A tyrosine on a largely helical face of the bacterial ribonuclease VapC was the most distinctive residue of the site studied here, its ring flanked in sequence by a phenylalanine and an arginine. The binder was an antibody Fv, with its heavy chain (HC) and light chain (LC) each numbered sequentially. Residues without a chain label belong to the target. All structures and binding outcomes were predicted by computation, and none was measured in the laboratory.

Target sequence: MNFLCDTNIISEVMKPSPHPKVEQWFDAQRSIRLSVVSVEEIYYGLAYKRAERQLQWFEKFLFYRGEVVSLTSEIAEHAGNLRGELRRKGITRSQADMFIAATAIIHDLILVTRNISDFEHCELRLFNPFTQSQPPELTTPIG

Starting design: VH: QVQLVQSGAEVKKPGASVKVSCKAFGYTFTSDVIHWVRQAPGQGLEWVGWIKILNGRTNYAQKFQGRVTMTRDTSISTAYMELSRLRSDDTAVYYCARLDRAILEMDIWGQGTMVTVSS VL: DIQMTQSPSSVSASVGDRVTIACRASESTDSFLNWYQQRPGKAPQLLIYANDELHSGVPSRFSGSGSGTDFTLTINSLQPEDFATYYCQQDGPLNPTFGGGTKLEIK

Backbone model:
């Protein structure tokens, strides 16, 4: 199975005492794929907290285990269309979440996240390692 | 019970090549990073390079660029380091070491392989 | 390249003593500093990582400290099994660099 980790999964494993199910799942992965958007969010959080030791760990993690997926014009087009279509249906999503969702869709990846509800109706497979033992089914569109 | 077991000692002439193996036991050898570190007799530790087992990507110390090749065979859980155009100052014990996926440091080391280069 | 200088190059001490080994980087580094123990005829073993974190199974008599350019390994209440050579190492993934080593002899 091919996964894309949302920001909150990486943030969880950097905590002093990560959730055991998340840590176990994360350690079992061969490599960790994440969006460049998640990279920005993690650097933002670490810079804000001045968390030097976590920053040093994160940079080594990216170098050794990380696979950063860049934003392309195709991903941006898909993210914009997805965000706009959901807005027409009364569902407001953040720009960052839609970039991450579009990255997962374009690359045919299972999005791994704590915030399943933020990505419902995006027609992608979601997995919440905090609560689930197996990857979930594809989300369905609202109309 | 996790361990790395290396191939036996080698004696080589200058100009030859040597290929050292490092076989993993007690865990799944698919996503590791394997470092290679050498130690000349009576000397300190010198980093040679690493290989990512998943995709075969390598990074070599500048000193060894053009002479070292690191490869792996995941079907038999084995990493390799080949050093060509051997010189007498390549005489050393060559270690493989696993990068721990959580702490991102060399935590498990092979027993070492003595490579002697002499006329 | 970052050069790692260890001092002293050797030290003799008795069981029960406190021993301190210094490691200095040639410039301030954003990398972690690690410490390894190497017993005669054996591979190195990780003792301390991330400047001051004890690796699994390492006795609490070992401790690391320091930041920037100056780092220290301390062994409290020296034991016979602590006879070994100790190496510091900065862990930059593009060019990890080891110190020259400190040989600890137990009397």
């Amino acid at each position: 199975m091919n996964f894309l980790c949302d920001t909150n999964i990486i943030s969880e494993v950097m905590k002093p005492s990560p959730h055991p199910k998340v840590e176990q799942w994360f350690d079992a992965q061969r490599s960790i794929r994440l969006s460049v958007v998640s990279v920005e969010e993690i650097y933002y959080g670490l810079a804000y907290k001045r968390a030097e030791r976590q920053l040093q760990w994160f940079e080594k993690f990216l170098f050794y285990r990380g696979e950063v997926v860049s934003l392309t014009s195709e991903i941006a087009e898909h993210a914009g269309n997805l965000r706009g279509e959901l807005r027409r249906k009364g569902i407001t999503r953040s720009q960052a979440d839609m970039f991450i969702a579009a990255t997962a869709i374009i690359h045919d990846l299972i999005l791994v996240t704590r915030n399943i509800s933020d990505f419902e109706h995006c027609e992608l497979r979601l997995f919440n390692p905090f609560t689930q033992s197996q990857p979930p089914e594809l989300t369905t569109p609202i109309g | 019970q996790v361990q790395l077991v290396q191939s036996g000692a080698e004696v080589k002439k200058p100009g030859a090549s040597v290929k050292v193996s490092c076989k993993a036991f007690g865990y799944t050898f698919t996503s590791d990073v394997i470092h290679w570190v050498r130690q000349a007799p009576g000397q300190g530790l010198e980093w040679v390079g690493w290989i990512k087992i998943l995709n075969g990507r390598t990074n070599y110390a500048q000193k060894f660029q053009g002479r070292v090749t690191m490869t792996r065979d995941t079907s038999i859980s084995t990493a390799y380091m080949e050093l060509s155009r051997l010189r007498s100052d390549d005489t050393a014990v060559y270690y493989c070491a696993r990068l721990d996926r959580a702490i991102l440091e060399m935590d498990i080391w092979g027993q070492g392989t003595m490579v002697t280069v002499s006329s | 390249d970052i050069q790692m200088t260890q001092s002293p190059s050797s030290v003799s001490a008795s069981v029960g003593d406190r021993v301190t080994i210094a490691c200095r980087a040639s410039e301030s580094t954003d990398s972690f500093l690690n410490w390894y123990q190497q017993r005669p005829g054996k591979a190195p073993q990780l003792l301390i990582y991330a400047n001051d974190e004890l690796h699994s199974g390492v006795p609490s008599r070992f401790s690391g400290s320091g930041s920037g350019t100056d780092f220290t390994l301390t062994i409290n209440s020296l034991q016979p099994e602590d006879f070994a050579t100790y190496y510091c190492q900065q862990d930059g993934p593009l060019n990890p660099t080891f110190g020259g080593g400190t040989k600890l002899e137990i009397k």

In the starting model, the HC loops and the third LC loop gathered around Phe63 and Tyr64. The third HC loop also reached Asp27, Trp57, Lys60 and Arg65, while the first and second LC loops lay against Arg53 and Gln56. Each trial modified the best design so far and was compared with it.

## Trial 1: HC S31G

For the binder carrying HC S31G, the predicted association with the target was favored over that of the starting design. In CDR-H1, HC Ser31 had rested against Arg30, which the glycine only grazed, and elsewhere HC Leu104 lost its contact with Tyr64. These losses did not explain the improvement. The replacement was carried forward.

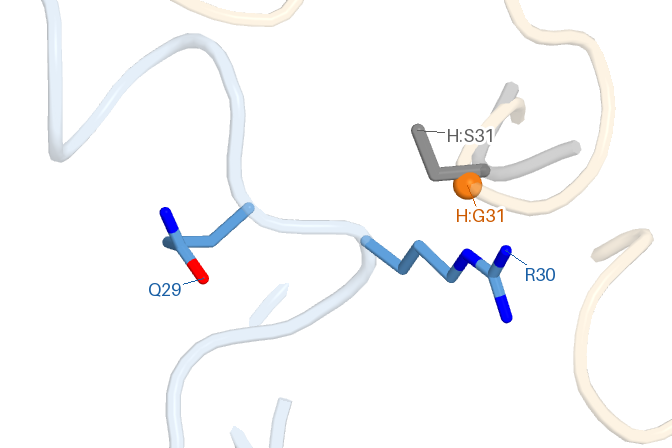
HC S31G near Gln29 and Arg30, with the old side chain in gray, the new residue in orange and the target's residues in blue. The close-ups each come from a single predicted structure, whose polar contacts are dashed; only those that persist from model to model count as bonds in the text.

## Trial 2: HC K52Y and LC F32W

Combining HC K52Y with LC F32W was predicted to be a large setback. HC Lys52 in CDR-H2 had hydrogen-bonded to the Phe63 backbone and lain against Tyr64, while LC Phe32 in CDR-L1 had covered Arg53, Gln56 and Lys60. The variant could not be placed reliably on the target. Removing the lysine's amino group or adding aromatic bulk may have been responsible, but the two effects could not be separated.

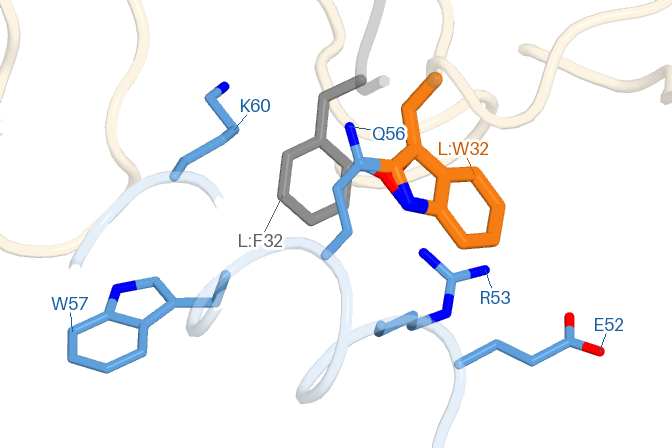
LC F32W with the target's Glu52, Arg53, Gln56, Trp57 and Lys60.

## Trial 3: LC F32V

Versus the best design so far, LC F32V was predicted to bind worse. The phenylalanine ring had spanned Arg53, Gln56 and Lys60, whereas the smaller, branched valine reached only Gln56. This reduced packing accompanied the decline but was not necessarily its cause. The phenylalanine was retained.

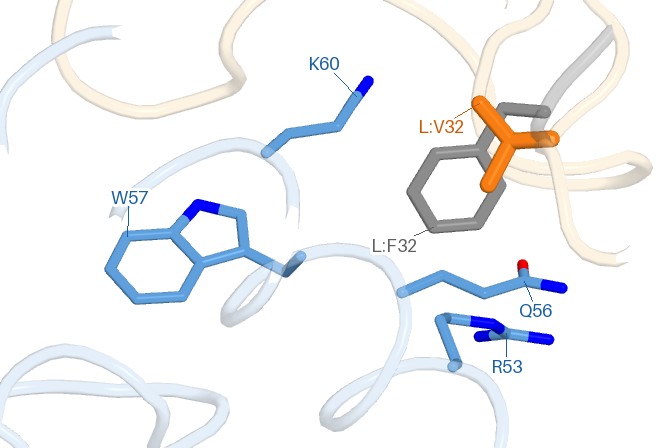
LC F32V beside Arg53, Gln56, Trp57 and Lys60 of the target.

## Trial 4: LC F32W and LC P93S

With LC F32W and LC P93S, the modelled association was disfavored relative to the best design so far. Tryptophan kept the contacts with Gln56 and Lys60 but not Arg53. In CDR-L3, LC Pro93 had sat against Phe63 and Tyr64, whereas serine made no persistent contact. Packing of HC Leu104 against Arg65 and of LC Asp91 against Lys60 also disappeared. Either replacement could have loosened the interface, and neither was kept.

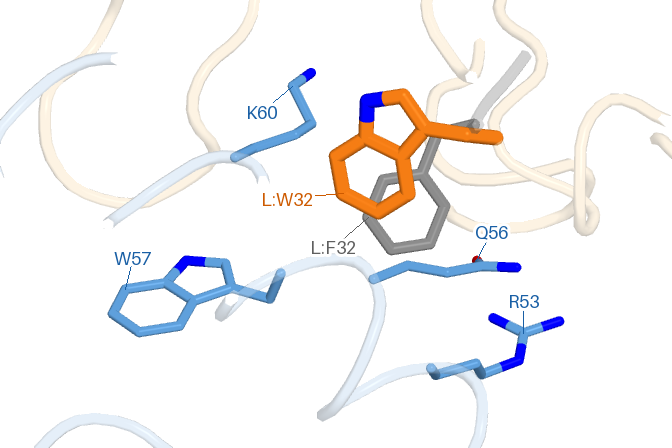
LC F32W shown with the target's Arg53, Gln56, Trp57 and Lys60.

## Trial 5: HC L99V

HC L99V was computed to be a setback. Like the leucine at this CDR-H3 position, valine touched Tyr64, but the surrounding contacts changed. HC His35 gained a hydrogen bond to the tyrosine and HC Leu104 regained contact with it, while HC Trp50 lost its own. The longer leucine may have supported a better arrangement around the ring, and it stayed.

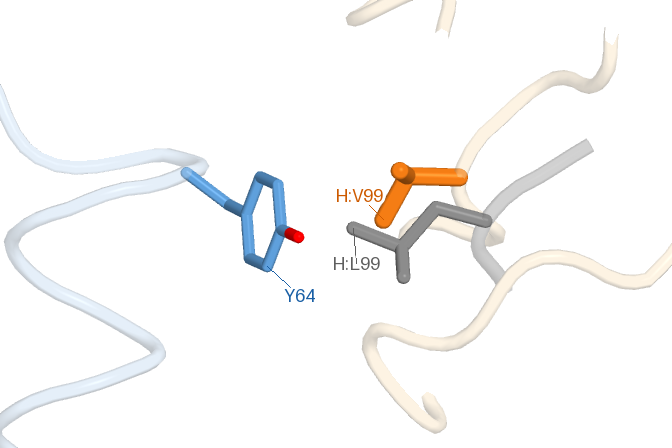
HC L99V next to the target's Tyr64.

## Trial 6: LC S31N and LC D91Y

Against the best design so far, the variant with LC S31N and LC D91Y was expected to bind far worse. LC Ser31 in CDR-L1 had only brushed Gln56, but LC Asp91 in CDR-L3 had lain against Lys60 and formed a salt bridge with it. No dependable bound structure emerged. Exchanging that charge partner for a bulky neutral ring was the more plausible cause, although neither replacement was tested alone.

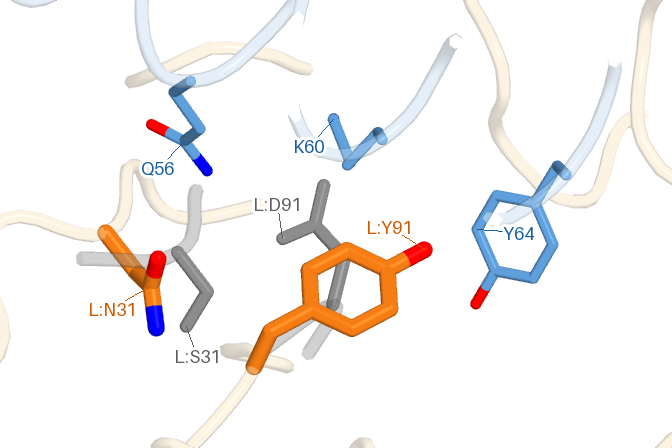
LC D91Y and LC S31N with the target's Gln56, Lys60 and Tyr64.

## Trial 7: HC L99D

For the binder carrying HC L99D, the predicted association was strongly disfavored relative to the best design so far. Leucine had offered Tyr64 a nonpolar surface, and with aspartate the binding geometry became uncertain. A carboxylate is costly to remove from water, which may explain why it fared even worse than valine.

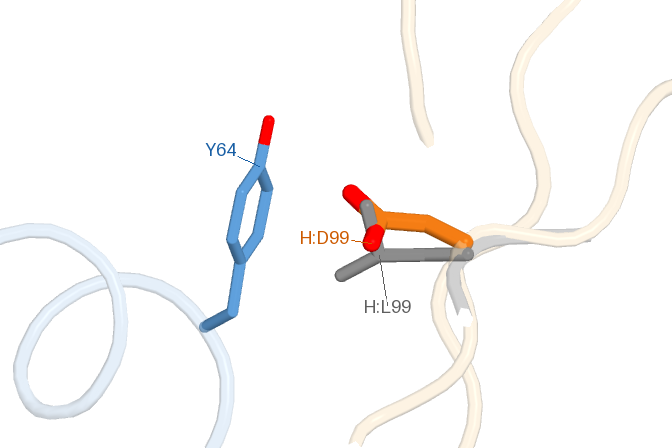
HC L99D near the target's Tyr64, with the variant laid onto the earlier design's pose.

## Trial 8: LC N51D

LC N51D was likely a wash, according to the prediction. Both asparagine and aspartate at this CDR-L2 position only skimmed Arg53, and LC Phe32 lost its contact with Lys60. The added charge formed no salt bridge with Arg53, which was already paired with LC Asp52 and LC Glu53. The replacement was not adopted.

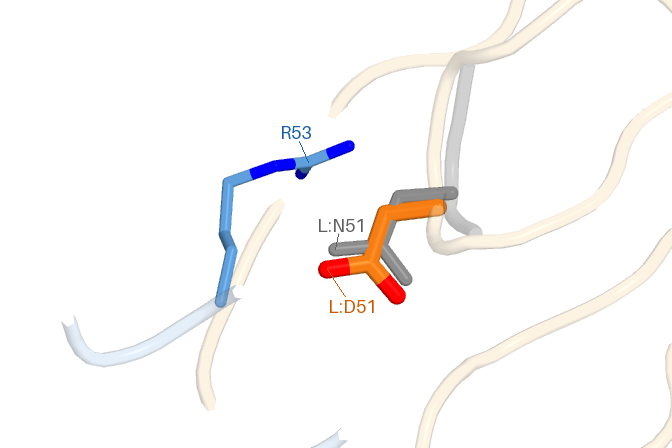
LC N51D beside the target's Arg53.

## Trial 9: HC W50K

Compared with the best design so far, HC W50K was predicted to bind far worse. The indole of HC Trp50 in CDR-H2 had lain against Phe63 and Tyr64, and the lysine variant had no well-defined position on the target. A flexible, charged chain was presumably a poor substitute for a broad aromatic face beside these rings.

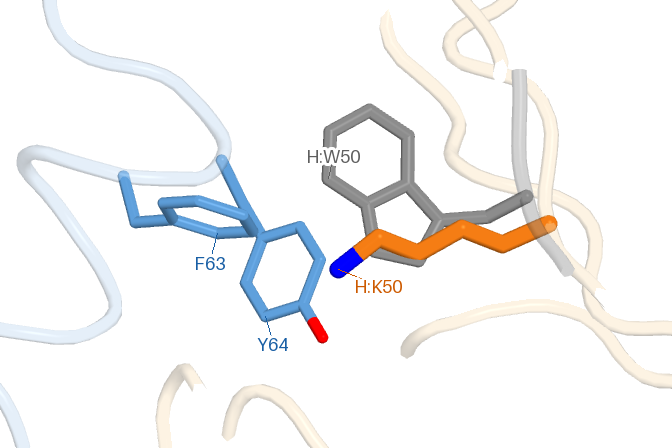
HC W50K with the target's Phe63 and Tyr64.

## Trial 10: HC V33F

HC V33F was computed to be a severe setback. HC Val33 in CDR-H1 had fitted against Tyr64, and the phenylalanine variant gave no trustworthy model of the complex. Since both side chains are hydrophobic, the likely problem was size, with too little room for another ring beside the tyrosine.

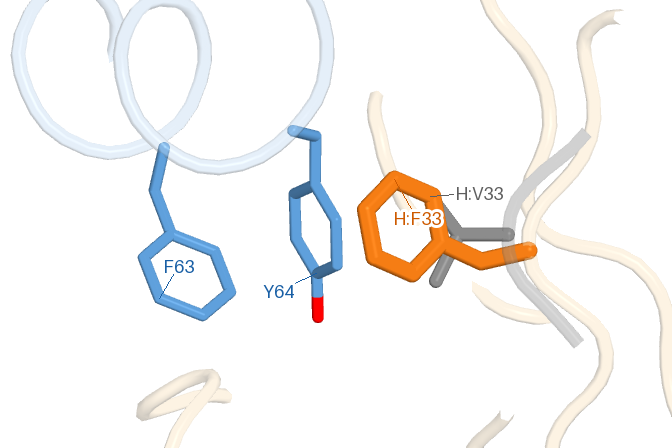
HC V33F near Phe63 and Tyr64 of the target.

## Trial 11: HC A102L

Versus the best design so far, HC A102L was predicted to bind far better. HC Ala102 in CDR-H3 had contributed only a hydrogen bond from its backbone to Trp57. Leucine preserved that bond and extended onto Glu23, Phe26 and Asp27, while the adjacent HC Arg101 gained packing against Asp27. The larger side chain apparently covered a helical surface that alanine could not reach, and the replacement was carried forward.

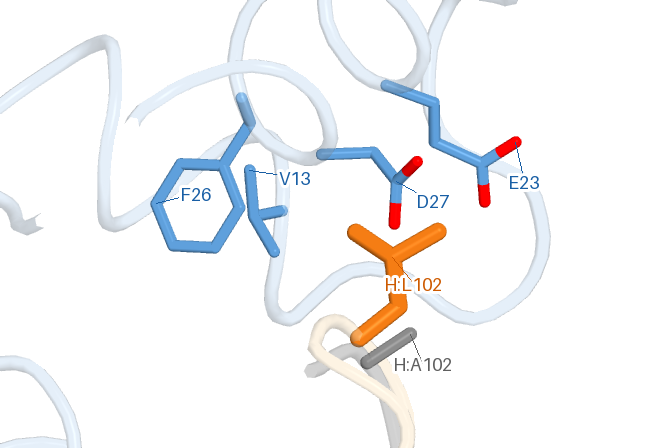
HC A102L with the target's Val13, Glu23, Phe26 and Asp27.

## Trial 12: HC E105D

Set against the best design so far, HC E105D was predicted to bind about equally well. Both glutamate and aspartate at this CDR-H3 position formed a salt bridge with Lys60, suggesting that the pairing tolerated a shorter side chain. Glutamate was retained.

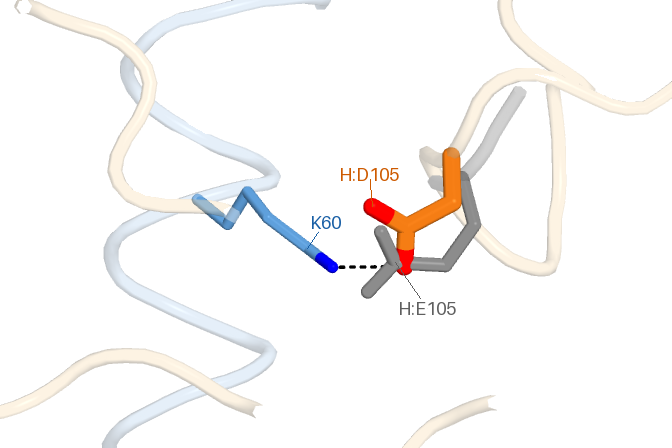
HC E105D beside the target's Lys60.

## Trial 13: HC T28D and HC L102I

For the binder carrying HC T28D and HC L102I, the modelled association was favored over that of the best design so far. HC Thr28 in CDR-H1 had made no lasting contact, whereas aspartate lay against Arg30 and formed a salt bridge with it. Isoleucine kept the leucine's contacts and also reached Val13. Meanwhile, HC Arg101 came close to the like charge of Arg65. Both the new charge pair and the wider packing could have helped, so neither replacement could be credited alone. Both were carried forward.

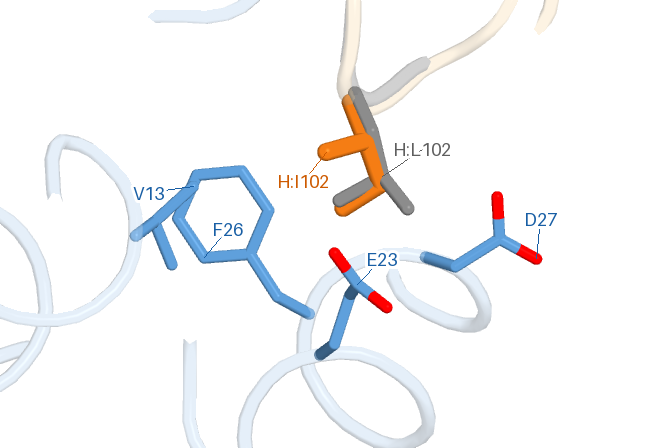
HC L102I among Val13, Glu23, Phe26 and Asp27 of the target.

## Trial 14: HC R101Y

HC R101Y was predicted to be a major setback. Tyrosine at this CDR-H3 position still lay against Asp27 and Arg65, and its backbone still hydrogen-bonded to Arg65. It removed the close approach of positive charges but lacked the arginine's hydrogen bond to the Asp27 backbone. That bond may have been worth more than the relief of any repulsion.

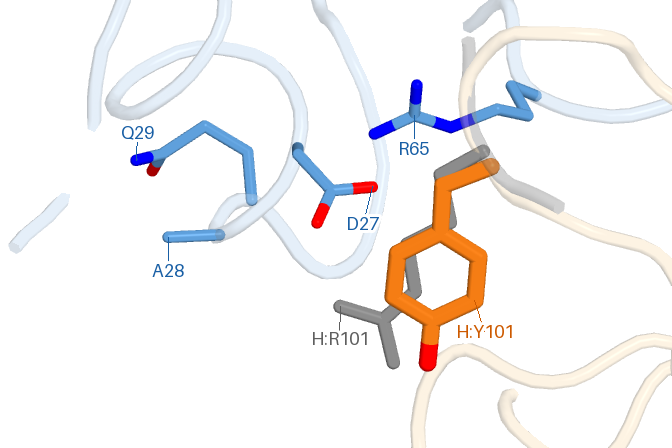
HC R101Y with the target's Asp27, Ala28, Gln29 and Arg65.

## Trial 15: HC T30D and HC L104D

Relative to the best design so far, the variant with HC T30D and HC L104D was expected to bind far worse. HC Thr30 in CDR-H1 had touched Arg30. HC Leu104 in CDR-H3 had nestled among Trp57, Lys60, Phe61 and Arg65, with its backbone hydrogen-bonded to Lys60. No reliable placement was obtained for the variant. A charge in that partly aromatic pocket was the likelier cause, though the paired replacements left this unproven.

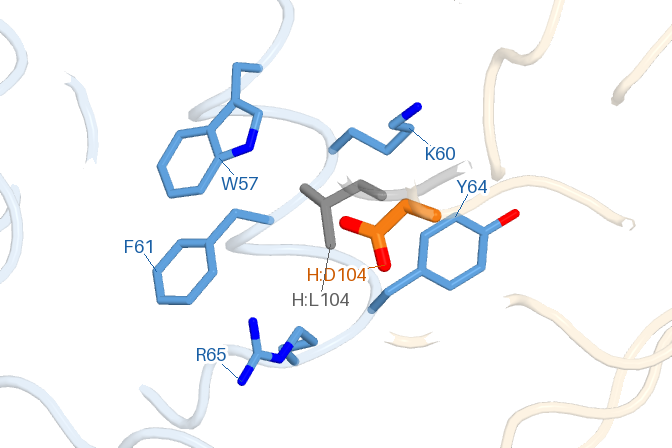
HC L104D with the target's Trp57, Lys60, Phe61, Tyr64 and Arg65.

## Trial 16: LC F32P

With LC F32P, the predicted association was on par with that of the best design so far. Proline touched only Gln56, giving up the phenylalanine's contacts with Arg53 and Lys60. Valine had lost the same contacts and fared worse, so the contacts did not explain the outcomes at this position. Phenylalanine was kept.

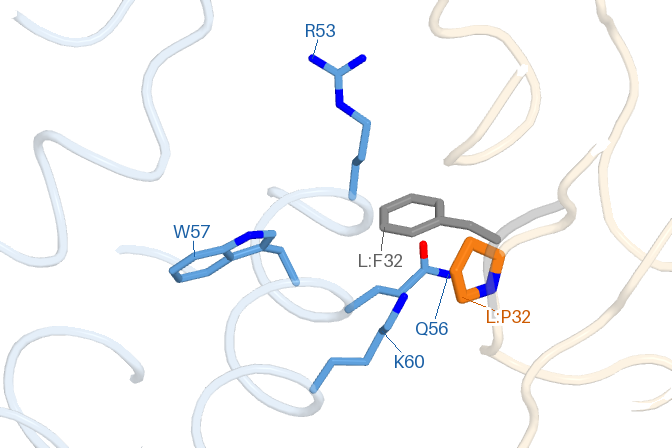
LC F32P near the target's Arg53, Gln56, Trp57 and Lys60.

## The resulting design

The best design overall came from trial 13 and differed from the start by HC T28D, HC S31G and HC A102I. It was predicted to bind far better than the starting design, and its interface was modelled with confidence.

Final design: VH: QVQLVQSGAEVKKPGASVKVSCKAFGYDFTGDVIHWVRQAPGQGLEWVGWIKILNGRTNYAQKFQGRVTMTRDTSISTAYMELSRLRSDDTAVYYCARLDRIILEMDIWGQGTMVTVSS VL: DIQMTQSPSSVSASVGDRVTIACRASESTDSFLNWYQQRPGKAPQLLIYANDELHSGVPSRFSGSGSGTDFTLTINSLQPEDFATYYCQQDGPLNPTFGGGTKLEIK

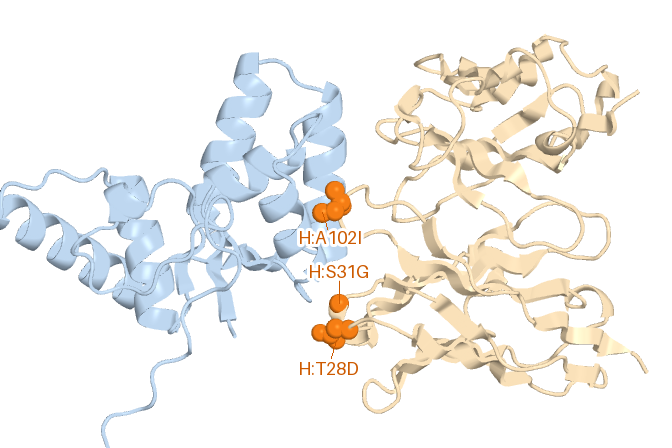
The whole final complex, with the target in pale blue, the binder in pale orange and the side chains that differ from the start as orange spheres.

The predictions favored a closely fitted, mostly nonpolar surround for Phe63 and Tyr64, with a small valine at HC 33, an aromatic tryptophan at HC 50 and a leucine at HC 99, accompanied by HC Lys52, LC Pro93 and LC Leu94. In CDR-H3 they favored an arginine at HC 101 that could bond to the Asp27 backbone, and a large aliphatic residue at HC 102 reaching toward Phe26. Glycine was preferred to serine at HC 31, for no evident structural reason.

Paired replacements gave less direct support for leucine at HC 104 beside Trp57 and Phe61, and for acids at HC 28 and LC 91 facing Arg30 and Lys60. Either acid served at HC 105, while a further acid near the already paired Arg53 added nothing. The predictions argued against charge at HC 50 or HC 99, a shorter side chain at HC 99, aromatic bulk at HC 33, tyrosine at HC 101 and valine at LC 32.